# Minibinder variants against MraZ

The starting design is a 63-residue minibinder with four helices, set against the bacterial transcriptional regulator MraZ.

Target sequence: MGKNVIIVGECGDNSHNYIMKEEKINISFTGEYYNSLDSKSRLSIPAKFRKALDPINDRTFVLTRGFDKCLLLYPVSEWSKVEEQLSFLSSMKGRHRNFIRSIVRHASYLQYDSQGRVIIPENLCRYAEIEKEIAVIGVIKKIELWSPSILNDFDSDSEDLNEFEDLADEISF

Starting binder: SAGEELYELMERFPQVNPLLLFELVNAFKDGDVPGFLRMFKHASKTLTEEEQKELIEIVKKYQ

Binder helices 1 and 2 cover a largely hydrophobic surface that includes target F67, L89, F99 and I103. Helix 3 runs from target L167 and I171 to an acidic patch around D68 and E144, and helix 4 reaches target E170. All structures and binding outcomes here are computed predictions, not measurements. Each candidate is built on the incumbent, the best design so far.

## Helix 3 and its surroundings

The first candidate carries R38D and K41F. Binder R38 forms salt bridges with target E144 and D155, while binder K41 pairs with D155 and hydrogen-bonds to S158 and the F154 backbone. In the prediction, this variant looks like a worse binder than the incumbent. D38 only grazes target L161, and F41 rests against S158, L161 and F164. Removing positive charge beside an acidic patch is a likely cause, though neither edit is isolated.

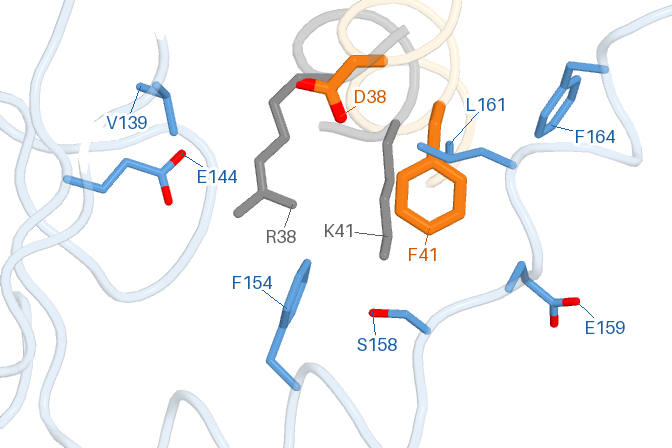
R38D and K41F near target E144, F154 and F164, with old side chains gray, new ones orange and target residues blue. The close-ups each come from a single predicted structure, whose polar contacts are dashed; only those that persist from model to model count as bonds in the text.

Next come Y7E and R38S. Binder Y7, in helix 1, lies against target M92, and R38 touches V139 and F154 besides its acidic partners. Predicted binding probably persists unchanged. S38 gives up the salt bridges, while E7 gains one with target K93. Either the changes offset each other or a small neutral residue is tolerable at 38.

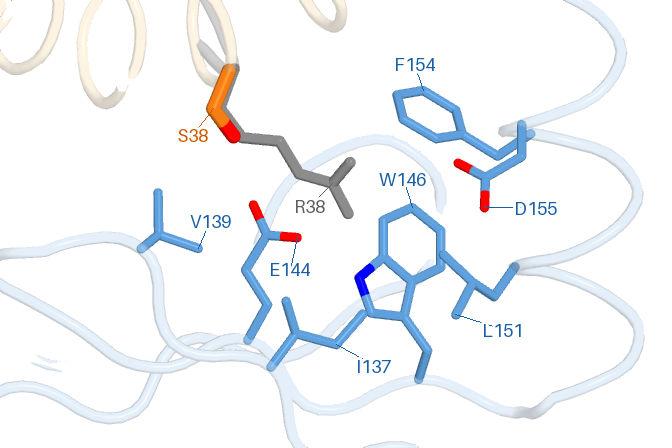
R38S among target V139, E144, W146, F154 and D155.

N17W changes a binder loop residue that touches target F67, and V33M a helix 3 residue that meets target A168 and F173. As modelled, the binder underperforms the incumbent. W17 stays on F67, M33 trades F173 for I171, and binder K41 loses its bridge to target D155. These contacts do not clearly explain the decline.

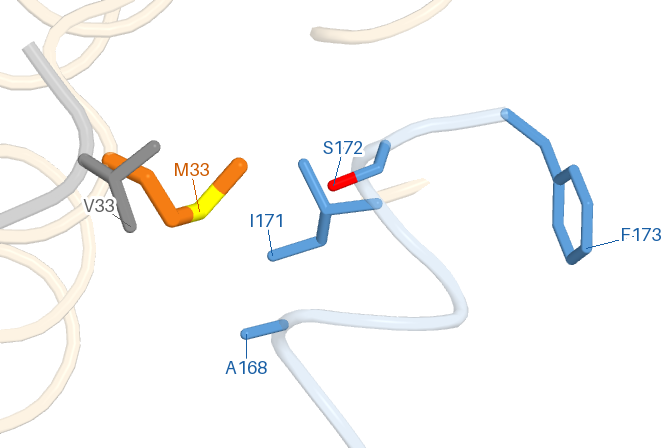
V33M beside target A168, I171 and F173.

P14I comes with K45Y. Binder P14, in a loop, brushes target R95, and K45, in helix 3, lies on target F154 and pairs with D157. The computed binding outlook is strongly negative. The binder cannot be placed reliably, so there are no new contacts to interpret and no way to divide the blame.

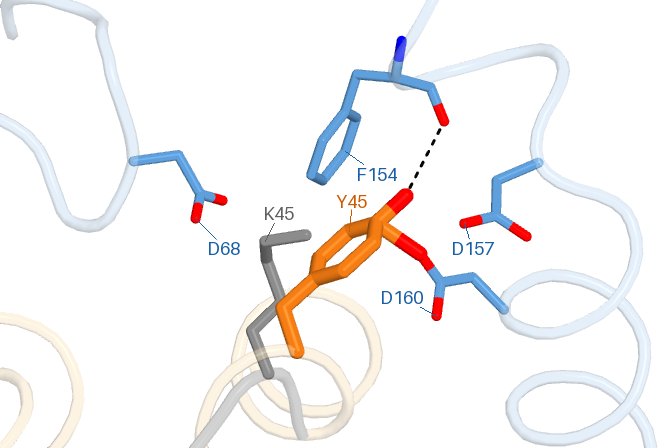
K45Y with target D68, F154, D157 and D160.

## The outer helices and the helix 3 face

A2T and K60A alter opposite ends of the binder, where A2 skims target Q85 and K60 pairs with target E170. Adding them should leave predicted binding no different. T2 remains marginal, and A60 has no lasting contact. The E170 bridge appears dispensable, as exposed salt bridges often are.

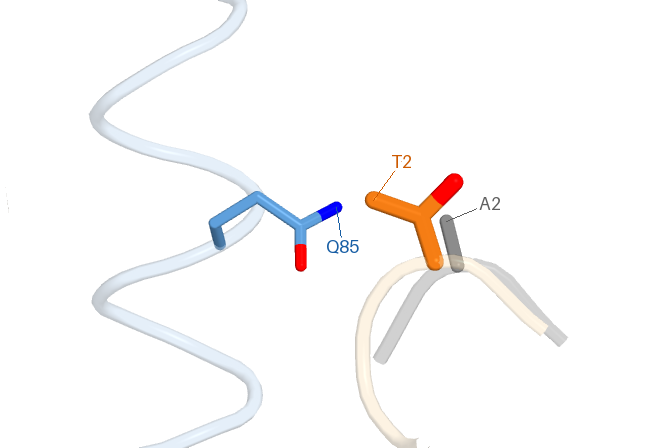
A2T next to target Q85.

G3A is combined with M39F. Binder G3 lightly touches target Q85, F88 and M92, and M39, in helix 3, leans on target F67. The modelled variant looks like neither a better nor a worse binder than the incumbent. A3 settles against F88 and F39 keeps F67, while binder E23 loses its hydrogen bond to target Y74. Both sites seem to accept extra bulk without net benefit.

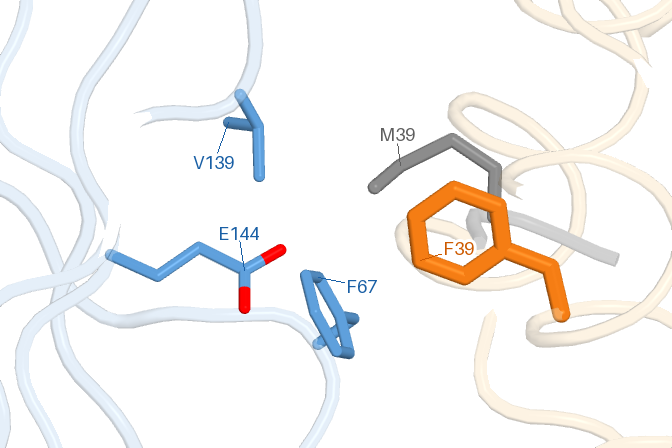
M39F with target F67, V139 and E144.

L37V and R38E change neighbours in helix 3. Binder L37 contacts target L167 and A168, and R38 bridges to E144 and D155. Predicted binding probably deteriorates. V37 keeps its partners and adds target F164, but E38 retains only V139, and binder K41 lets go of D155. Both candidates with an acid at 38 fall behind, which suggests charge repulsion, although each carries another edit.

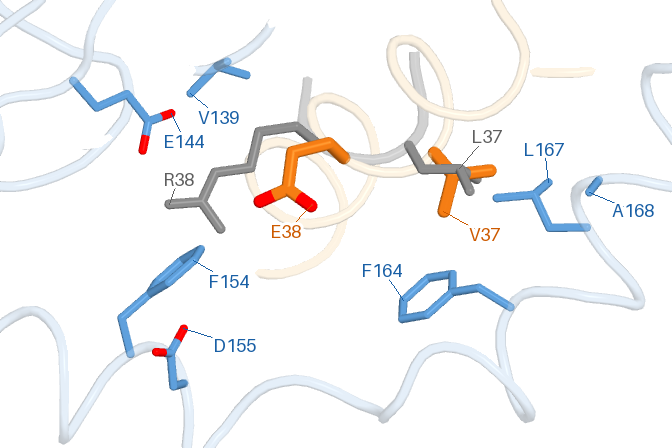
L37V and R38E near target V139, E144, D155, F164 and L167.

G3Y and K60R replace the binder glycine near target F88 and the lysine paired with target E170. In the model, the binder performs like the incumbent. Y3 lies against target Q85 and F88, while R60 only skirts E170 and I171. These peripheral positions appear to matter little, and the starting design remains the incumbent.

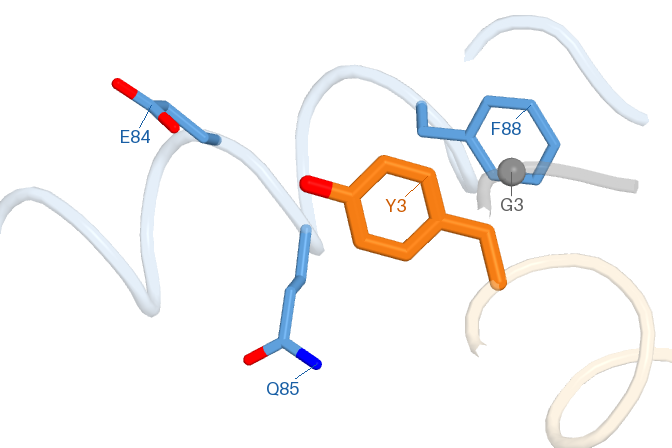
G3Y beside target E84, Q85 and F88.

## Around target F67

E11D shortens a helix 1 side chain in faint contact with target R95, and L20I reshapes a helix 2 residue resting on target F67. The computed binding outlook is strongly positive, and both edits are carried forward. D11 and I20 make only glancing contact with those same partners, but the whole binder shifts. Its E4 and Y7 now meet target F88, and its F22 reaches F99, while a few contacts lapse, including binder N17 with F67. The gain may come from this reseating on aromatic residues, and neither edit can be credited alone.

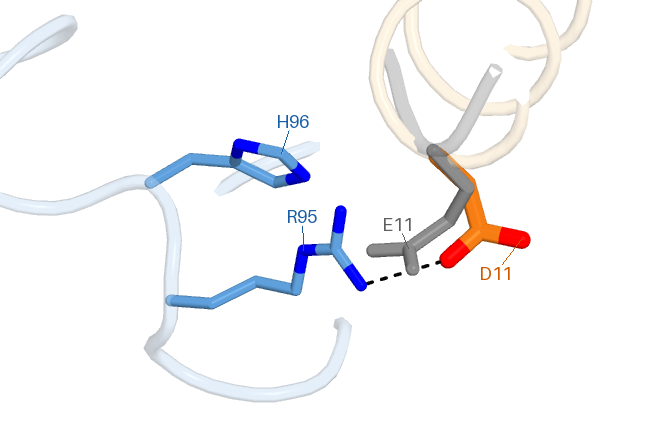
E11D near target R95 and H96.

L19F and I20V follow in helix 2, where binder L19 now touches target F99 and I103 and I20 grazes F67. Adding them should make predicted binding tighter, and this candidate becomes the incumbent. F19 keeps the leucine's partners and extends to target G66 and F67, and V20 sits against F67. Binder E23 gains a hydrogen bond to the F67 backbone and R38 a bridge to target D68, though the bridges from binder E23 and K45 are lost. A closer fit around F67 is a plausible reason.

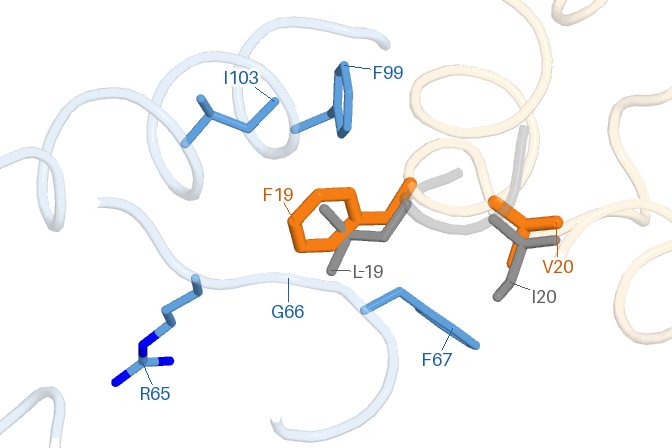
L19F and I20V with target G66, F67, F99 and I103.

F19L restores the leucine, alongside H42R in helix 3. Binder F19 spans target G66, F67, F99 and I103, and H42 touches F67 and hydrogen-bonds to D68. The variant looks no better or worse than the incumbent in the prediction. L19 keeps all but G66, and R42 stays on F67 while forming a salt bridge with D68. Leucine may be enough at 19 when V20 is present, or R42 may compensate. F19 and H42 stay.

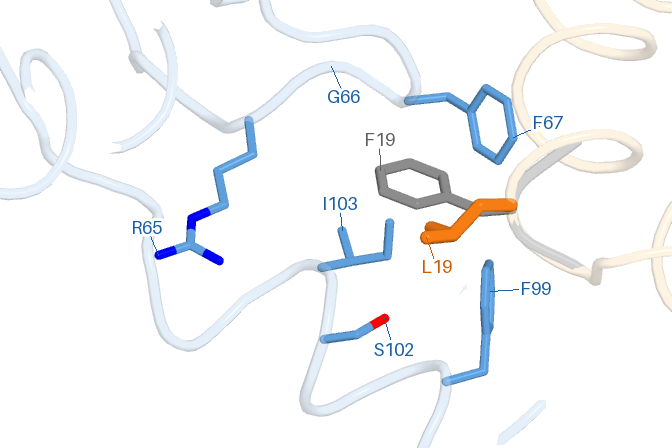
F19L among target G66, F67, F99 and I103.

## Along helix 2 and into helix 3

D30L is paired with V33Y. Binder D30, at the end of helix 2, touches target K141 and bridges to K142, close to the like-charged E78. Binder V33 contacts target F173. Binding is expected to deteriorate. L30 lies against target Y74, E78 and both lysines, and Y33 adds A168 and a hydrogen bond to D169, yet binder F19 and E23 lose their packing against F67. That loosening and the missing D30 charge may outweigh the additions.

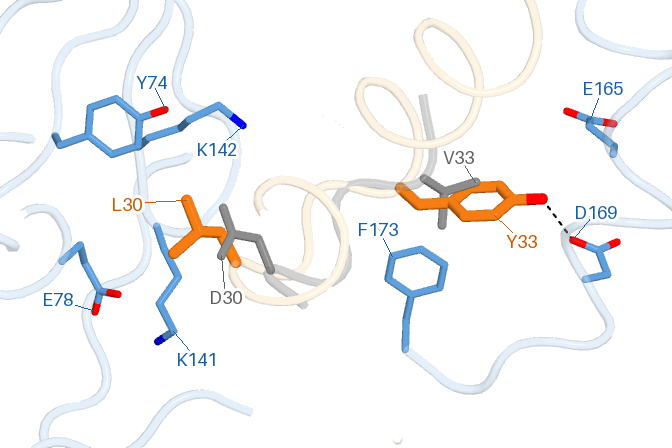
D30L and V33Y near target E78, K141, K142, D169 and F173.

P18I and R38H come next. Binder P18, early in helix 2, rests on target F99, while R38 bridges to D68 and E144 and lies along W146 and F154. As computed, the binder underperforms the incumbent by a wide margin. No dependable bound arrangement emerges. Histidine is shorter than arginine and mostly uncharged, so it may suit this patch poorly, but losing the proline could also matter.

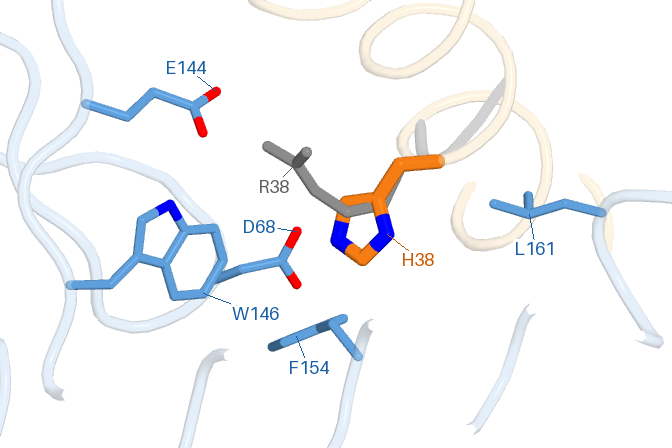
R38H laid onto the earlier design's pose, with target D68, E144, W146 and F154.

P18I appears again, now with A2Y. Binder P18 contacts target F99, and A2 just reaches Q85. The predicted binding outlook is likely negative. I18 keeps F99 and Y2 meets target K81 and E84, but binder H42 loses D68 and M10 loses F99. Both P18I candidates trail, hinting that proline helps position helix 2. The milder drop here suggests that R38H added to the previous one.

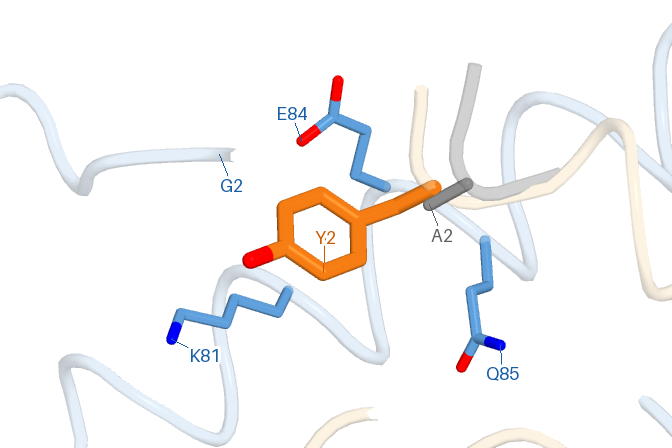
A2Y beside target K81, E84 and Q85.

E4F and D30K replace binder acids: E4, in helix 1, lies on target F88, and D30 pairs with target K142. These edits should make predicted binding much weaker. F4 finds no stable partner, K30 only brushes target K141, and binder Y7, M10 and F22 each shed hydrophobic contact. A lysine facing target lysines is plausibly repelled, though E4F may share responsibility.

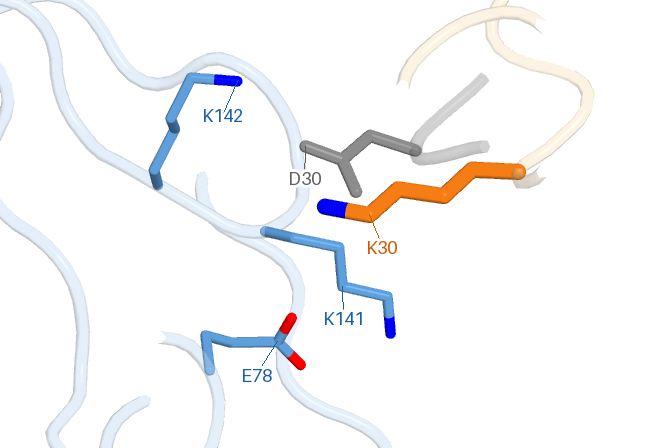
D30K with target E78, K141 and K142.

F22I accompanies R38K. Binder F22, in helix 2, sits among target V82, Q85, F99 and I103, and R38 engages D68, E144, W146 and F154. The modelled variant looks like a far worse binder than the incumbent. I22 reaches only F99, whereas K38 keeps the salt bridges and F154 but loses W146. Since the charge at 38 is preserved, lost packing at one or both sites is the likelier explanation.

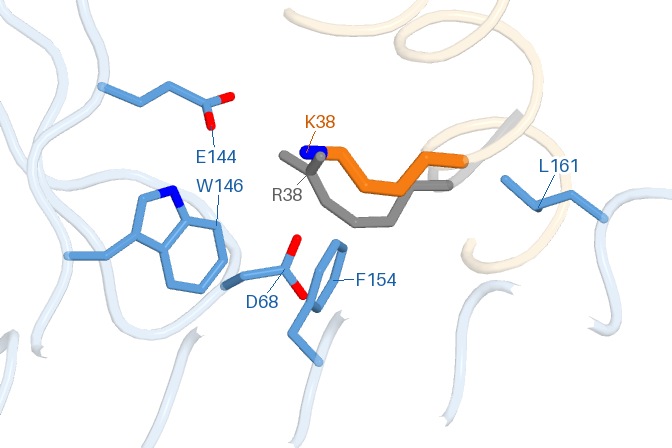
R38K among target D68, E144, W146 and F154.

V33I and T46V both lie in helix 3. Binder V33 touches target F173, and T46 has no persistent target contact. Predicted binding probably improves, and both edits are kept. I33 now rests on target A168, V46 stays clear of the target, and binder D32 gains contact with V139. A better fit at 33 or an effect of V46 within the binder is possible, but the contacts do not settle it.

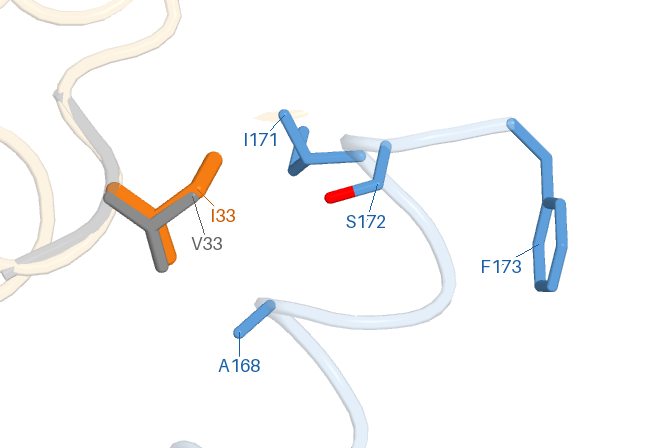
V33I beside target A168, I171 and F173.

## The whole interface

The best design in the series carries E11D, L19F, L20V, V33I and T46V. It ranks far above the start, and its interface is predicted with confidence.

Final binder: SAGEELYELMDRFPQVNPFVLFELVNAFKDGDIPGFLRMFKHASKVLTEEEQKELIEIVKKYQ

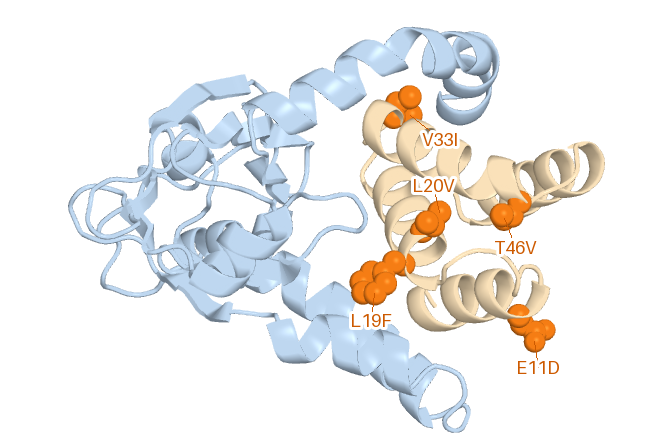
The final complex, with the target pale blue, the binder pale orange and side chains that differ from the start as orange spheres.

The predictions favor hydrophobic cover for target F67, F99 and I103, supplied by proline at binder position 18, phenylalanine or perhaps leucine at 19, a compact beta-branched residue at 20 and an aromatic ring at 22. In the favored design, binder L6, Y7 and M10 extend this surface over target L89, while F36, L37 and F40 line the target helix bearing F164, L167 and I171. Valine or isoleucine appears to suit position 33.

The predictions also favor matched charges: arginine at 38 against target D68 and E144, aspartate at 30 beside K142, lysine at 41 near D160, and histidine or arginine at 42 facing D68. Binder positions 3, 39 and 60 seem permissive.

They disfavor candidates with an acid, histidine or lysine at 38, leucine or lysine at 30, methionine or tyrosine at 33, isoleucine at 18 or 22, or P14I together with K45Y. Because every candidate carries paired edits, each single-position preference remains an inference.